# Side-chain substitutions in a minibinder against a Xanthobacter DUF6968 protein

The starting design was a 90-residue minibinder that laid two helices against a DUF6968 domain-containing protein from Xanthobacter. Helix 1 ran from the target's helices across to its strands, and helix 2 ran back alongside it, touching a target loop at either end.

Target sequence: MVILTHTLFIRGESGDTPVEIRLYQPEHLVEDIGESWGCRFEIDWPDETKSMVIHGVDALQALILSMMCVGVHLYVSEYHDDGVLYAPGREGGYGFPVTPNLRDLLVGRDKELF

Starting design: SKLRKEIFKFLLDALQKLSKLIKEANEKKLEEAFQAAKGFHAAVFTLYQYMDPNNLKLVYDGKEYKFKNFEEMKKFINKIVDEIEKLVNQ

A model of the two together, with the target as the first chain:
């Protein structure tokens, strides 16, 4: 179940391309052989949809780590490097945290928020 | 730096592969493969969270592995991922 959608844009000469980000409800994975929590996210890049499940010991950890992983994907992308990825109405930043070792890459409001 | 970003891109791709293997092992009820995929995913995720390009190290199966450079780390991680994939596909 999608619990959050967030749309960024890639600037282009022929118009801007939307990049939808979807975060899913954390799931308790009750399997015959083990337990864990999984939180899926998806990023609709122009050439592929990046989809991952981030695992944690509980729902909160899985969710927090999933959001950080989204942020890292954005900040290491070629679109960020080229300066063409943006969130409407913001002067920089995307609204997602990153892992602590990448905090120095944060720009705009992301620096204040995270 | 360009190197740091390339390392992160590789680690993210490895984590995606491991996440798929965890799901496949669970669906097939392959306990050994599931535990191996989960364990290595945790090890790679820890490396990802605390990655320092000047001190590349990974703790896996109770052992600490230190890598001289990105290429050595990549070779090791790909090897373990391939071994886990074989377990999932047996």

Nothing was measured in a lab: the structures are predictions, and each effect was called from how the modelled interface scored. Every trial was made from, and compared with, the best design so far. Substitutions always refer to the binder.

## The strands and the middle of the interface

Trial 1, N26F, gave a large predicted gain and was carried forward. At the end of helix 1, the asparagine had hydrogen-bonded to target E31. Phenylalanine gave up that bond but lay along target L29, V30 and E31, suggesting that covering this strand with a broad nonpolar face was worth more than an exposed polar contact.

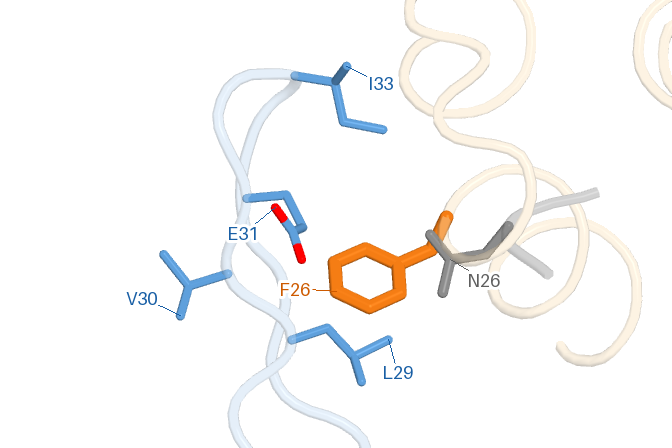
N26F beside target L29, V30, E31 and I33, with the old side chain in gray, the new one in orange and target residues in blue. These views use one predicted model apiece and draw its polar contacts as dashes; the text follows the consensus of the predictions, so the two can differ.

In trial 2, F45M scored far above the best design so far and was kept. The phenylalanine on helix 2 had touched a hydrophobic patch made of target I54, L65 and C69, and methionine stayed against I54 and L65. A flexible chain may fit there more easily than a rigid ring, though the contacts alone did not explain the gain.

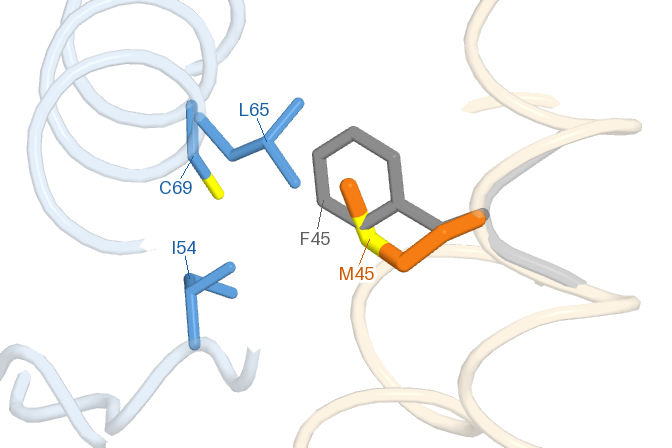
F45M with target I54, L65 and C69.

Trial 3, Q16E in helix 1, was predicted to be neutral and was not kept. Glutamine had hydrogen-bonded to target K50 and the backbone of target S51. Glutamate formed a salt bridge with K50 instead and still rested on target M52, apparently an even trade.

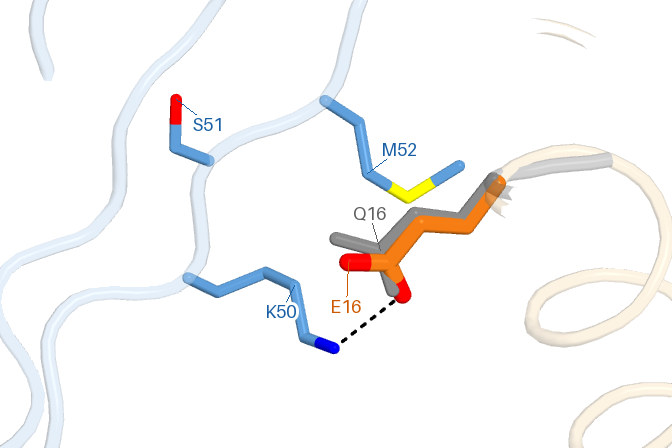
Q16E with target K50, S51 and M52.

## The target's helices and the flanking loops

Trial 4 combined L30D and Y48L for a large predicted gain, and both were carried forward. Position 30, in the binder's connecting loop, only grazed target I33 before and after. On helix 2, Y48 had leaned on target V72 and T99. Leucine left V72, kept the T99 contact and a backbone hydrogen bond to target N101, and added another to T99.

Meanwhile, binder L12 reached target C69 and V72, and binder H41 bonded to the backbone of target H55. Removing the bulky tyrosine may have let the helices settle closer, but neither substitution was tested alone, so the credit belongs to the pair.

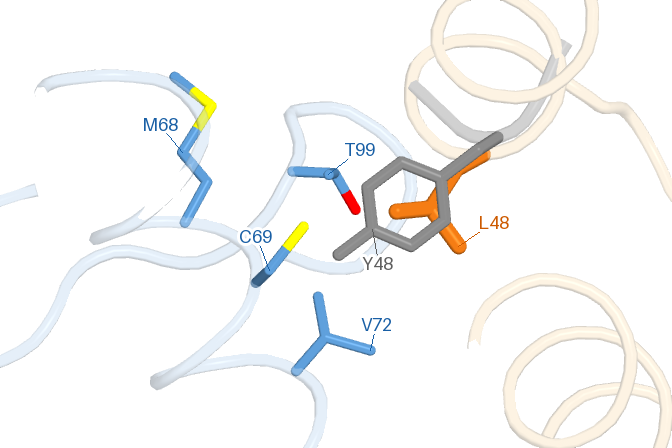
Y48L with target M68, C69, V72 and T99.

Trial 5 paired F8R with F34N, was predicted to be strongly deleterious, and was dropped. On helix 1, F8 had sat against target V72, N101 and L102. Arginine hydrogen-bonded to N101 but brought a charge among target V72, V76 and L102. On helix 2, F34 had covered target I33, G34 and E35, whereas asparagine reached only I33. Either loss of an aromatic face could have been responsible.

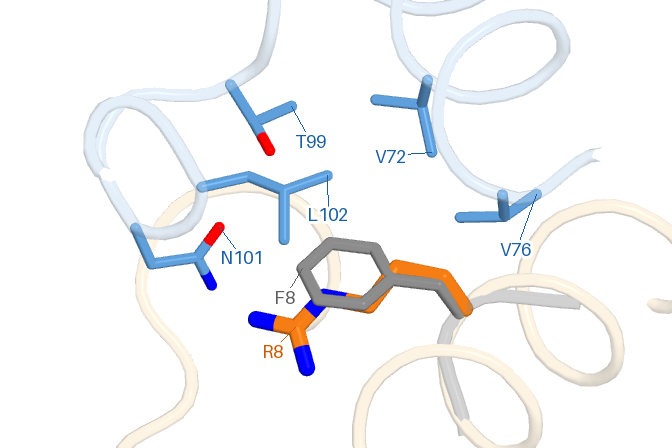
F8R with target V72, V76, T99, N101 and L102.

K5Y, in trial 6, scored about level with the best design so far and was set aside. Near the start of helix 1, lysine had touched target V76 and formed a salt bridge with target D81. Tyrosine kept V76 and exchanged the bridge for contact with target L105, so nonpolar contact seemed able to stand in for the charge pair.

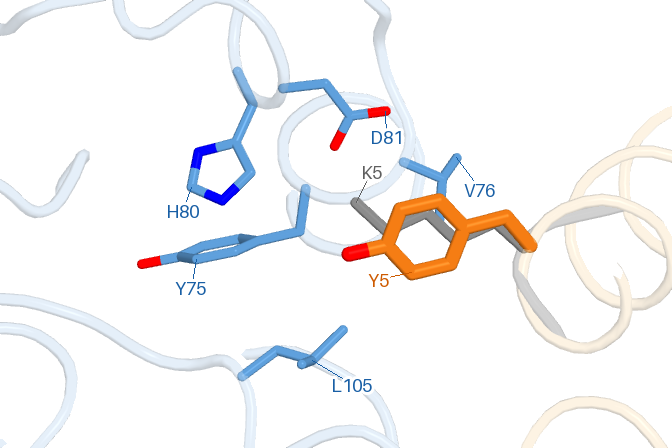
K5Y with target Y75, V76, H80, D81 and L105.

Trial 7, M51Q, made no appreciable predicted difference, and methionine stayed. This residue, in the loop after helix 2, hydrogen-bonded to target N101 through its backbone in both versions, which probably explains why the side chain mattered little.

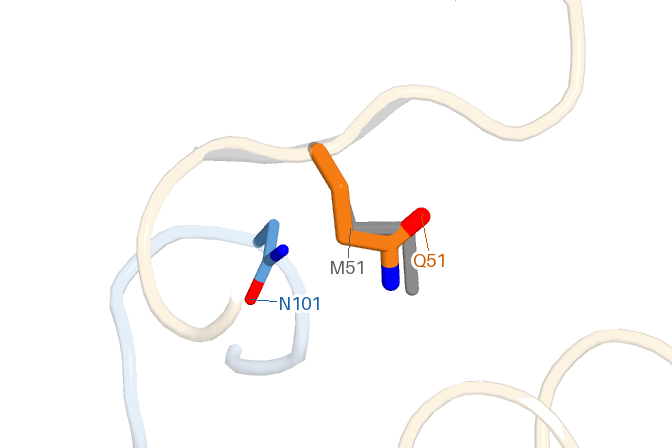
M51Q with target N101.

Trial 8 brought together F34Y and Q49S, a predicted loss, and neither was retained. Tyrosine stayed on target I33 and hydrogen-bonded to target S36, but no longer covered G34 and E35. Near the end of helix 2, serine preserved the backbone bonds to target N101 and the contact with T99, while losing glutamine's reach to target P100. Both sites gave up some close packing, and the cost could not be assigned to either.

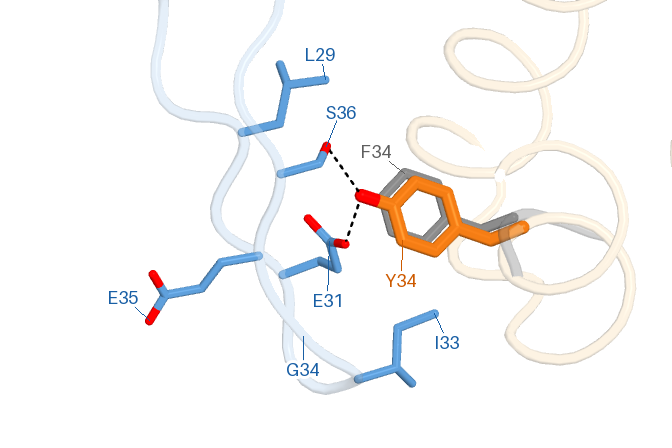
F34Y with target L29, E31, I33, G34, E35 and S36.

## Along both binder helices

In trial 9, I22L was predicted to be neutral and was not adopted. Both isomers rested against target H55 from helix 1, so the position of the side-chain branch appeared unimportant.

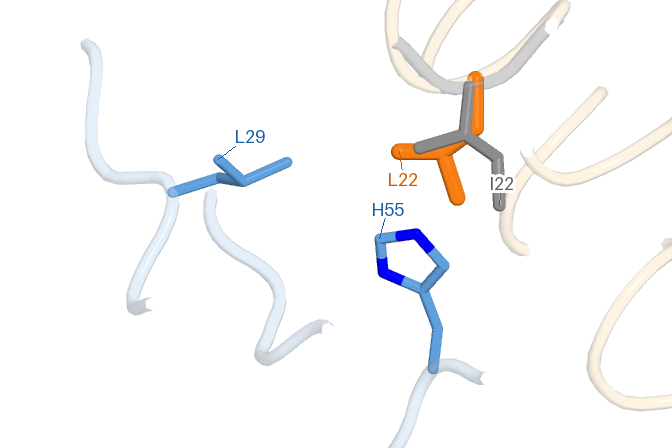
I22L with target L29 and H55.

Trial 10, L48N with Y50L, scored below the best design so far and was discarded. Asparagine retained the backbone hydrogen bonds to target T99 and N101 but lost leucine's packing against T99. Binder Y50 had lain against target P100, while its replacement only brushed N101. Since the backbone bonds survived, the result suggests that this target loop also needs side-chain cover from at least one of these positions.

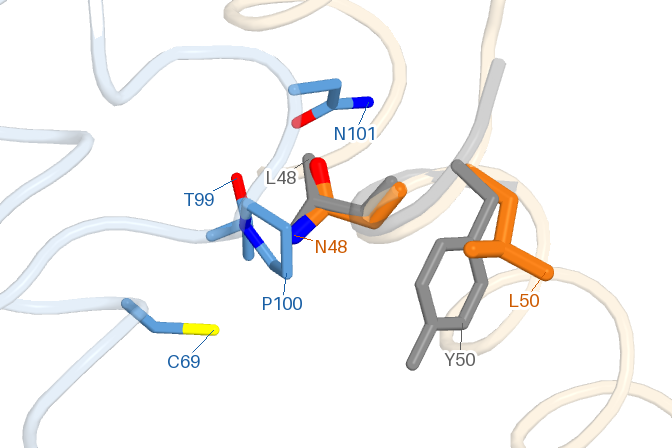
L48N and Y50L with target C69, T99, P100 and N101.

L12Y, in trial 11, produced a large predicted loss, so leucine stayed. From helix 1, it had nestled against C69, V72 and H73 on a target helix. Tyrosine kept those contacts and added target M52, but binder F8 lost its contact with target N101, and binder K9 with target V76. The larger ring probably displaced its neighbours, showing how a residue can touch more of the target while the interface as a whole fares worse.

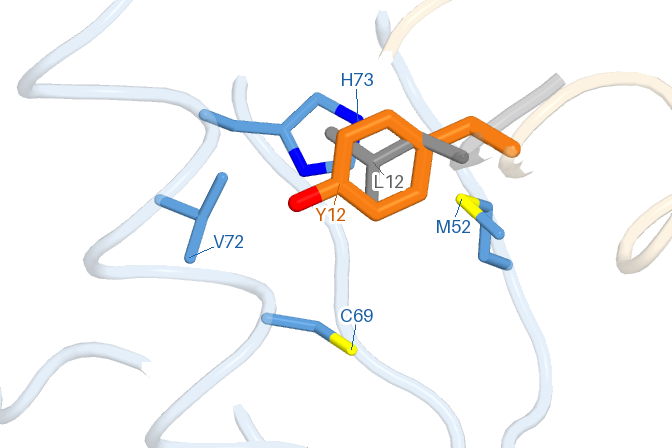
L12Y with target M52, C69, V72 and H73.

Trial 12, E31V at the start of binder helix 2, left the prediction essentially unchanged and was not kept. Glutamate and valine both touched target I33, a contact that seemingly needed only a little aliphatic surface.

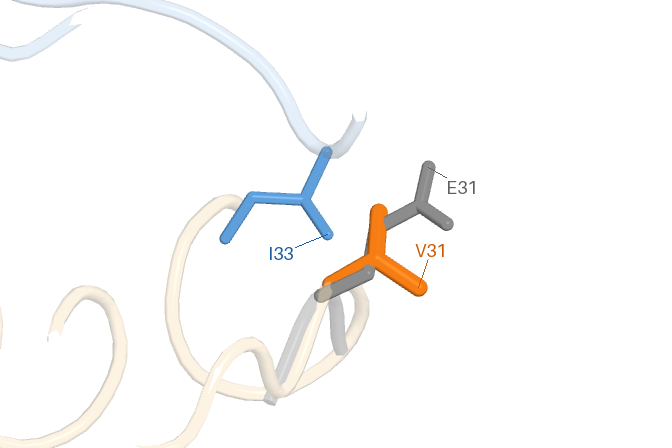
Binder E31V with target I33.

In trial 13, M45L scored about the same as the best design so far, which kept its methionine. By then M45 touched target I54, L65 and C69, while leucine reached only I54 and L65. Binder Q49 gained contact with L65, and binder H41 lost its bond to the target H55 backbone. Together with trial 2, this suggests that the patch suits a medium-sized aliphatic chain better than a phenyl ring.

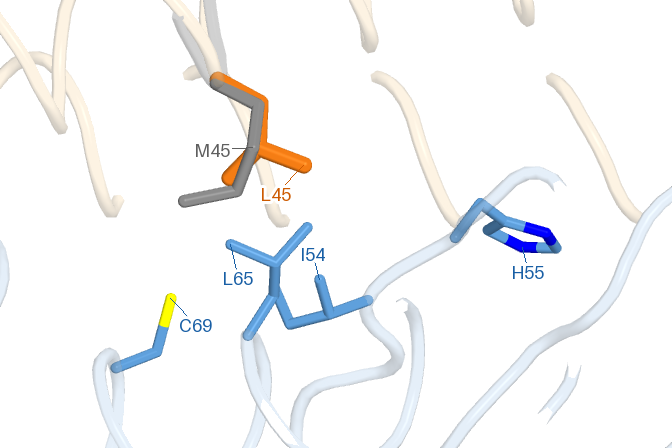
M45L with target I54, H55, L65 and C69.

Trial 14 repeated Q16E on the updated background, where it was again predicted to be neutral and left out. Glutamine's hydrogen bond to the target S51 backbone gave way to a salt bridge with target K50, and contact with target M52 persisted.

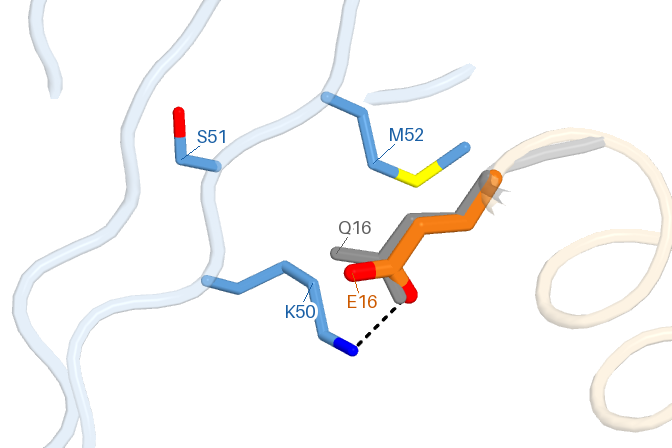
Q16E beside target K50, S51 and M52.

## Around the target's I33 loop

The trial 15 variant, F26N with Y50L, was expected to be a weaker binder and was dropped. Restoring asparagine shrank the contact with target L29, V30 and E31 to V30 alone, and leucine again lost target P100. The reversion agreed with trial 1, but Y50L was never tested alone, so its share remained unknown.

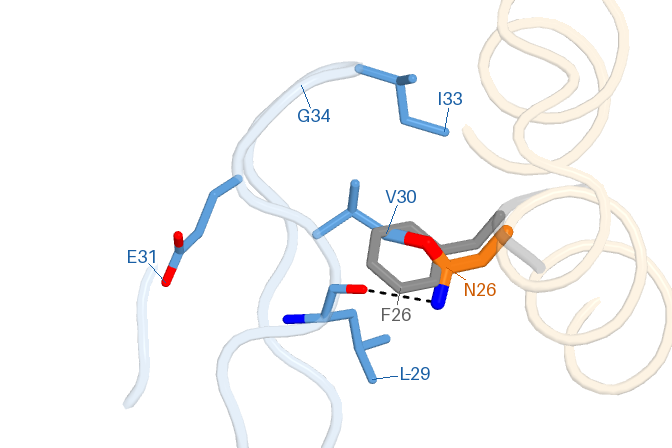
F26N with target L29, V30, E31, I33 and G34.

Trial 16, F34R, was predicted to be deleterious and was not retained. Arginine left target I33, G34 and E35 to form a salt bridge with target E31. Binder K38 also paired with that glutamate and lost its bond to the target E35 backbone, while binder F26 came away from target L29 and V30. Although this stretch of the target is acidic, added charge pairing apparently could not replace a ring lying flat on the loop.

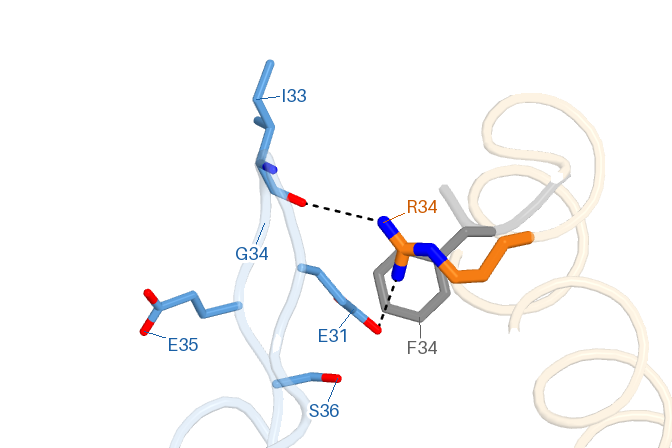
F34R with target E31, I33, G34, E35 and S36.

## Around target H55 and H73

I22M, in trial 17, brought neither a predicted gain nor a loss, and isoleucine stayed. Methionine touched target H55 just as isoleucine and leucine had, consistent with a site that accepts several nonpolar shapes.

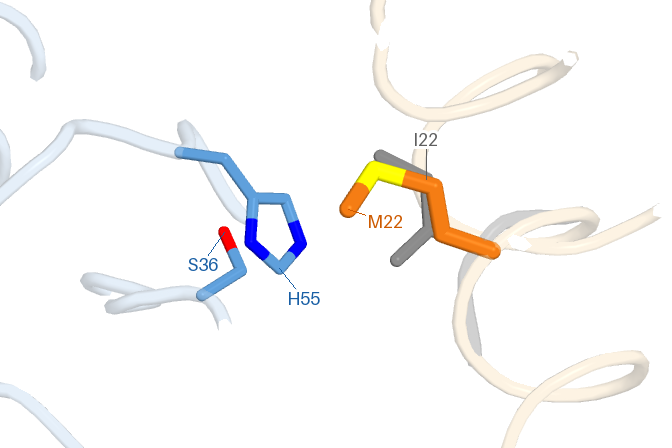
I22M with target S36 and H55.

In trial 18, L12E scored below the best design so far and was rejected. Glutamate touched target M52 and hydrogen-bonded to target H73, but lost leucine's contacts with target C69 and V72. A carboxylate is costly to strip of water and probably suited this largely nonpolar surface poorly, although the predicted loss was smaller than with tyrosine.

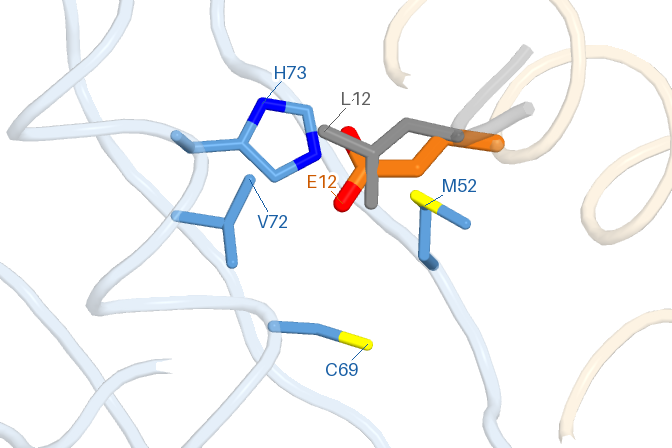
L12E with target M52, C69, V72 and H73.

Trial 19, H41K in the middle of helix 2, came out as a predicted loss and was not kept. Histidine had rested on target I54 and H55 and bonded to the H55 backbone. Lysine hydrogen-bonded to H55 and the target V53 backbone but lost the packing, and binder L12, F34 and Q49 also shed contacts. The ring's fit seems the likelier asset, because histidine's hydrogen bond had disappeared in trial 13 without evident cost.

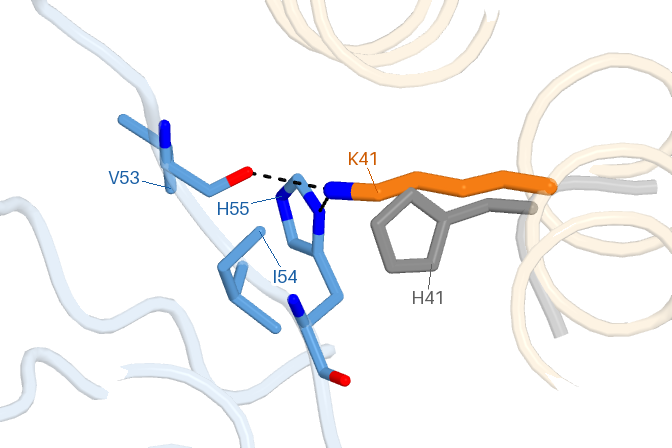
H41K with target V53, I54 and H55.

## The interface as a whole

The best design overall came from trial 4 and carried N26F, L30D, F45M and Y48L. It scored far above the start, and its interface was predicted with confidence.

Final design: SKLRKEIFKFLLDALQKLSKLIKEAFEKKDEEAFQAAKGFHAAVMTLLQYMDPNNLKLVYDGKEYKFKNFEEMKKFINKIVDEIEKLVNQ

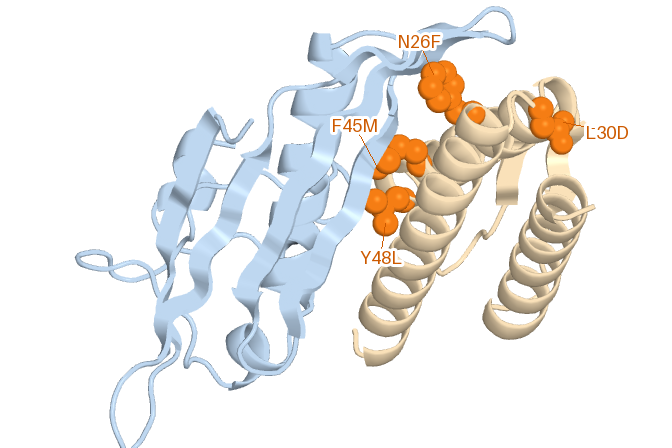
The whole final complex, with the target in pale blue, the binder in pale orange and the side chains that differ from the start as orange spheres.

In the middle of the interface, the predictions favored medium-sized nonpolar side chains: leucine at binder position 12 against target C69, V72 and H73, and methionine or leucine at 45 against target I54 and L65. Toward the strands and the target's I33 loop, they favored rings, with phenylalanine at 26 and 34 and histidine at 41. Around target T99 to L102, the best design combined backbone hydrogen bonds with cover from binder F8, L48, Q49 and Y50, although those positions were varied only in paired substitutions.

Binder positions 5, 16, 22, 31 and 51 tolerated the alternatives tried. The predictions argued against tyrosine or glutamate at 12, asparagine at 26, arginine at 34, lysine at 41 and phenylalanine at 45. At those positions, they generally favored a well-fitted side chain over extra bulk, or over a hydrogen bond or salt bridge gained at the expense of packing.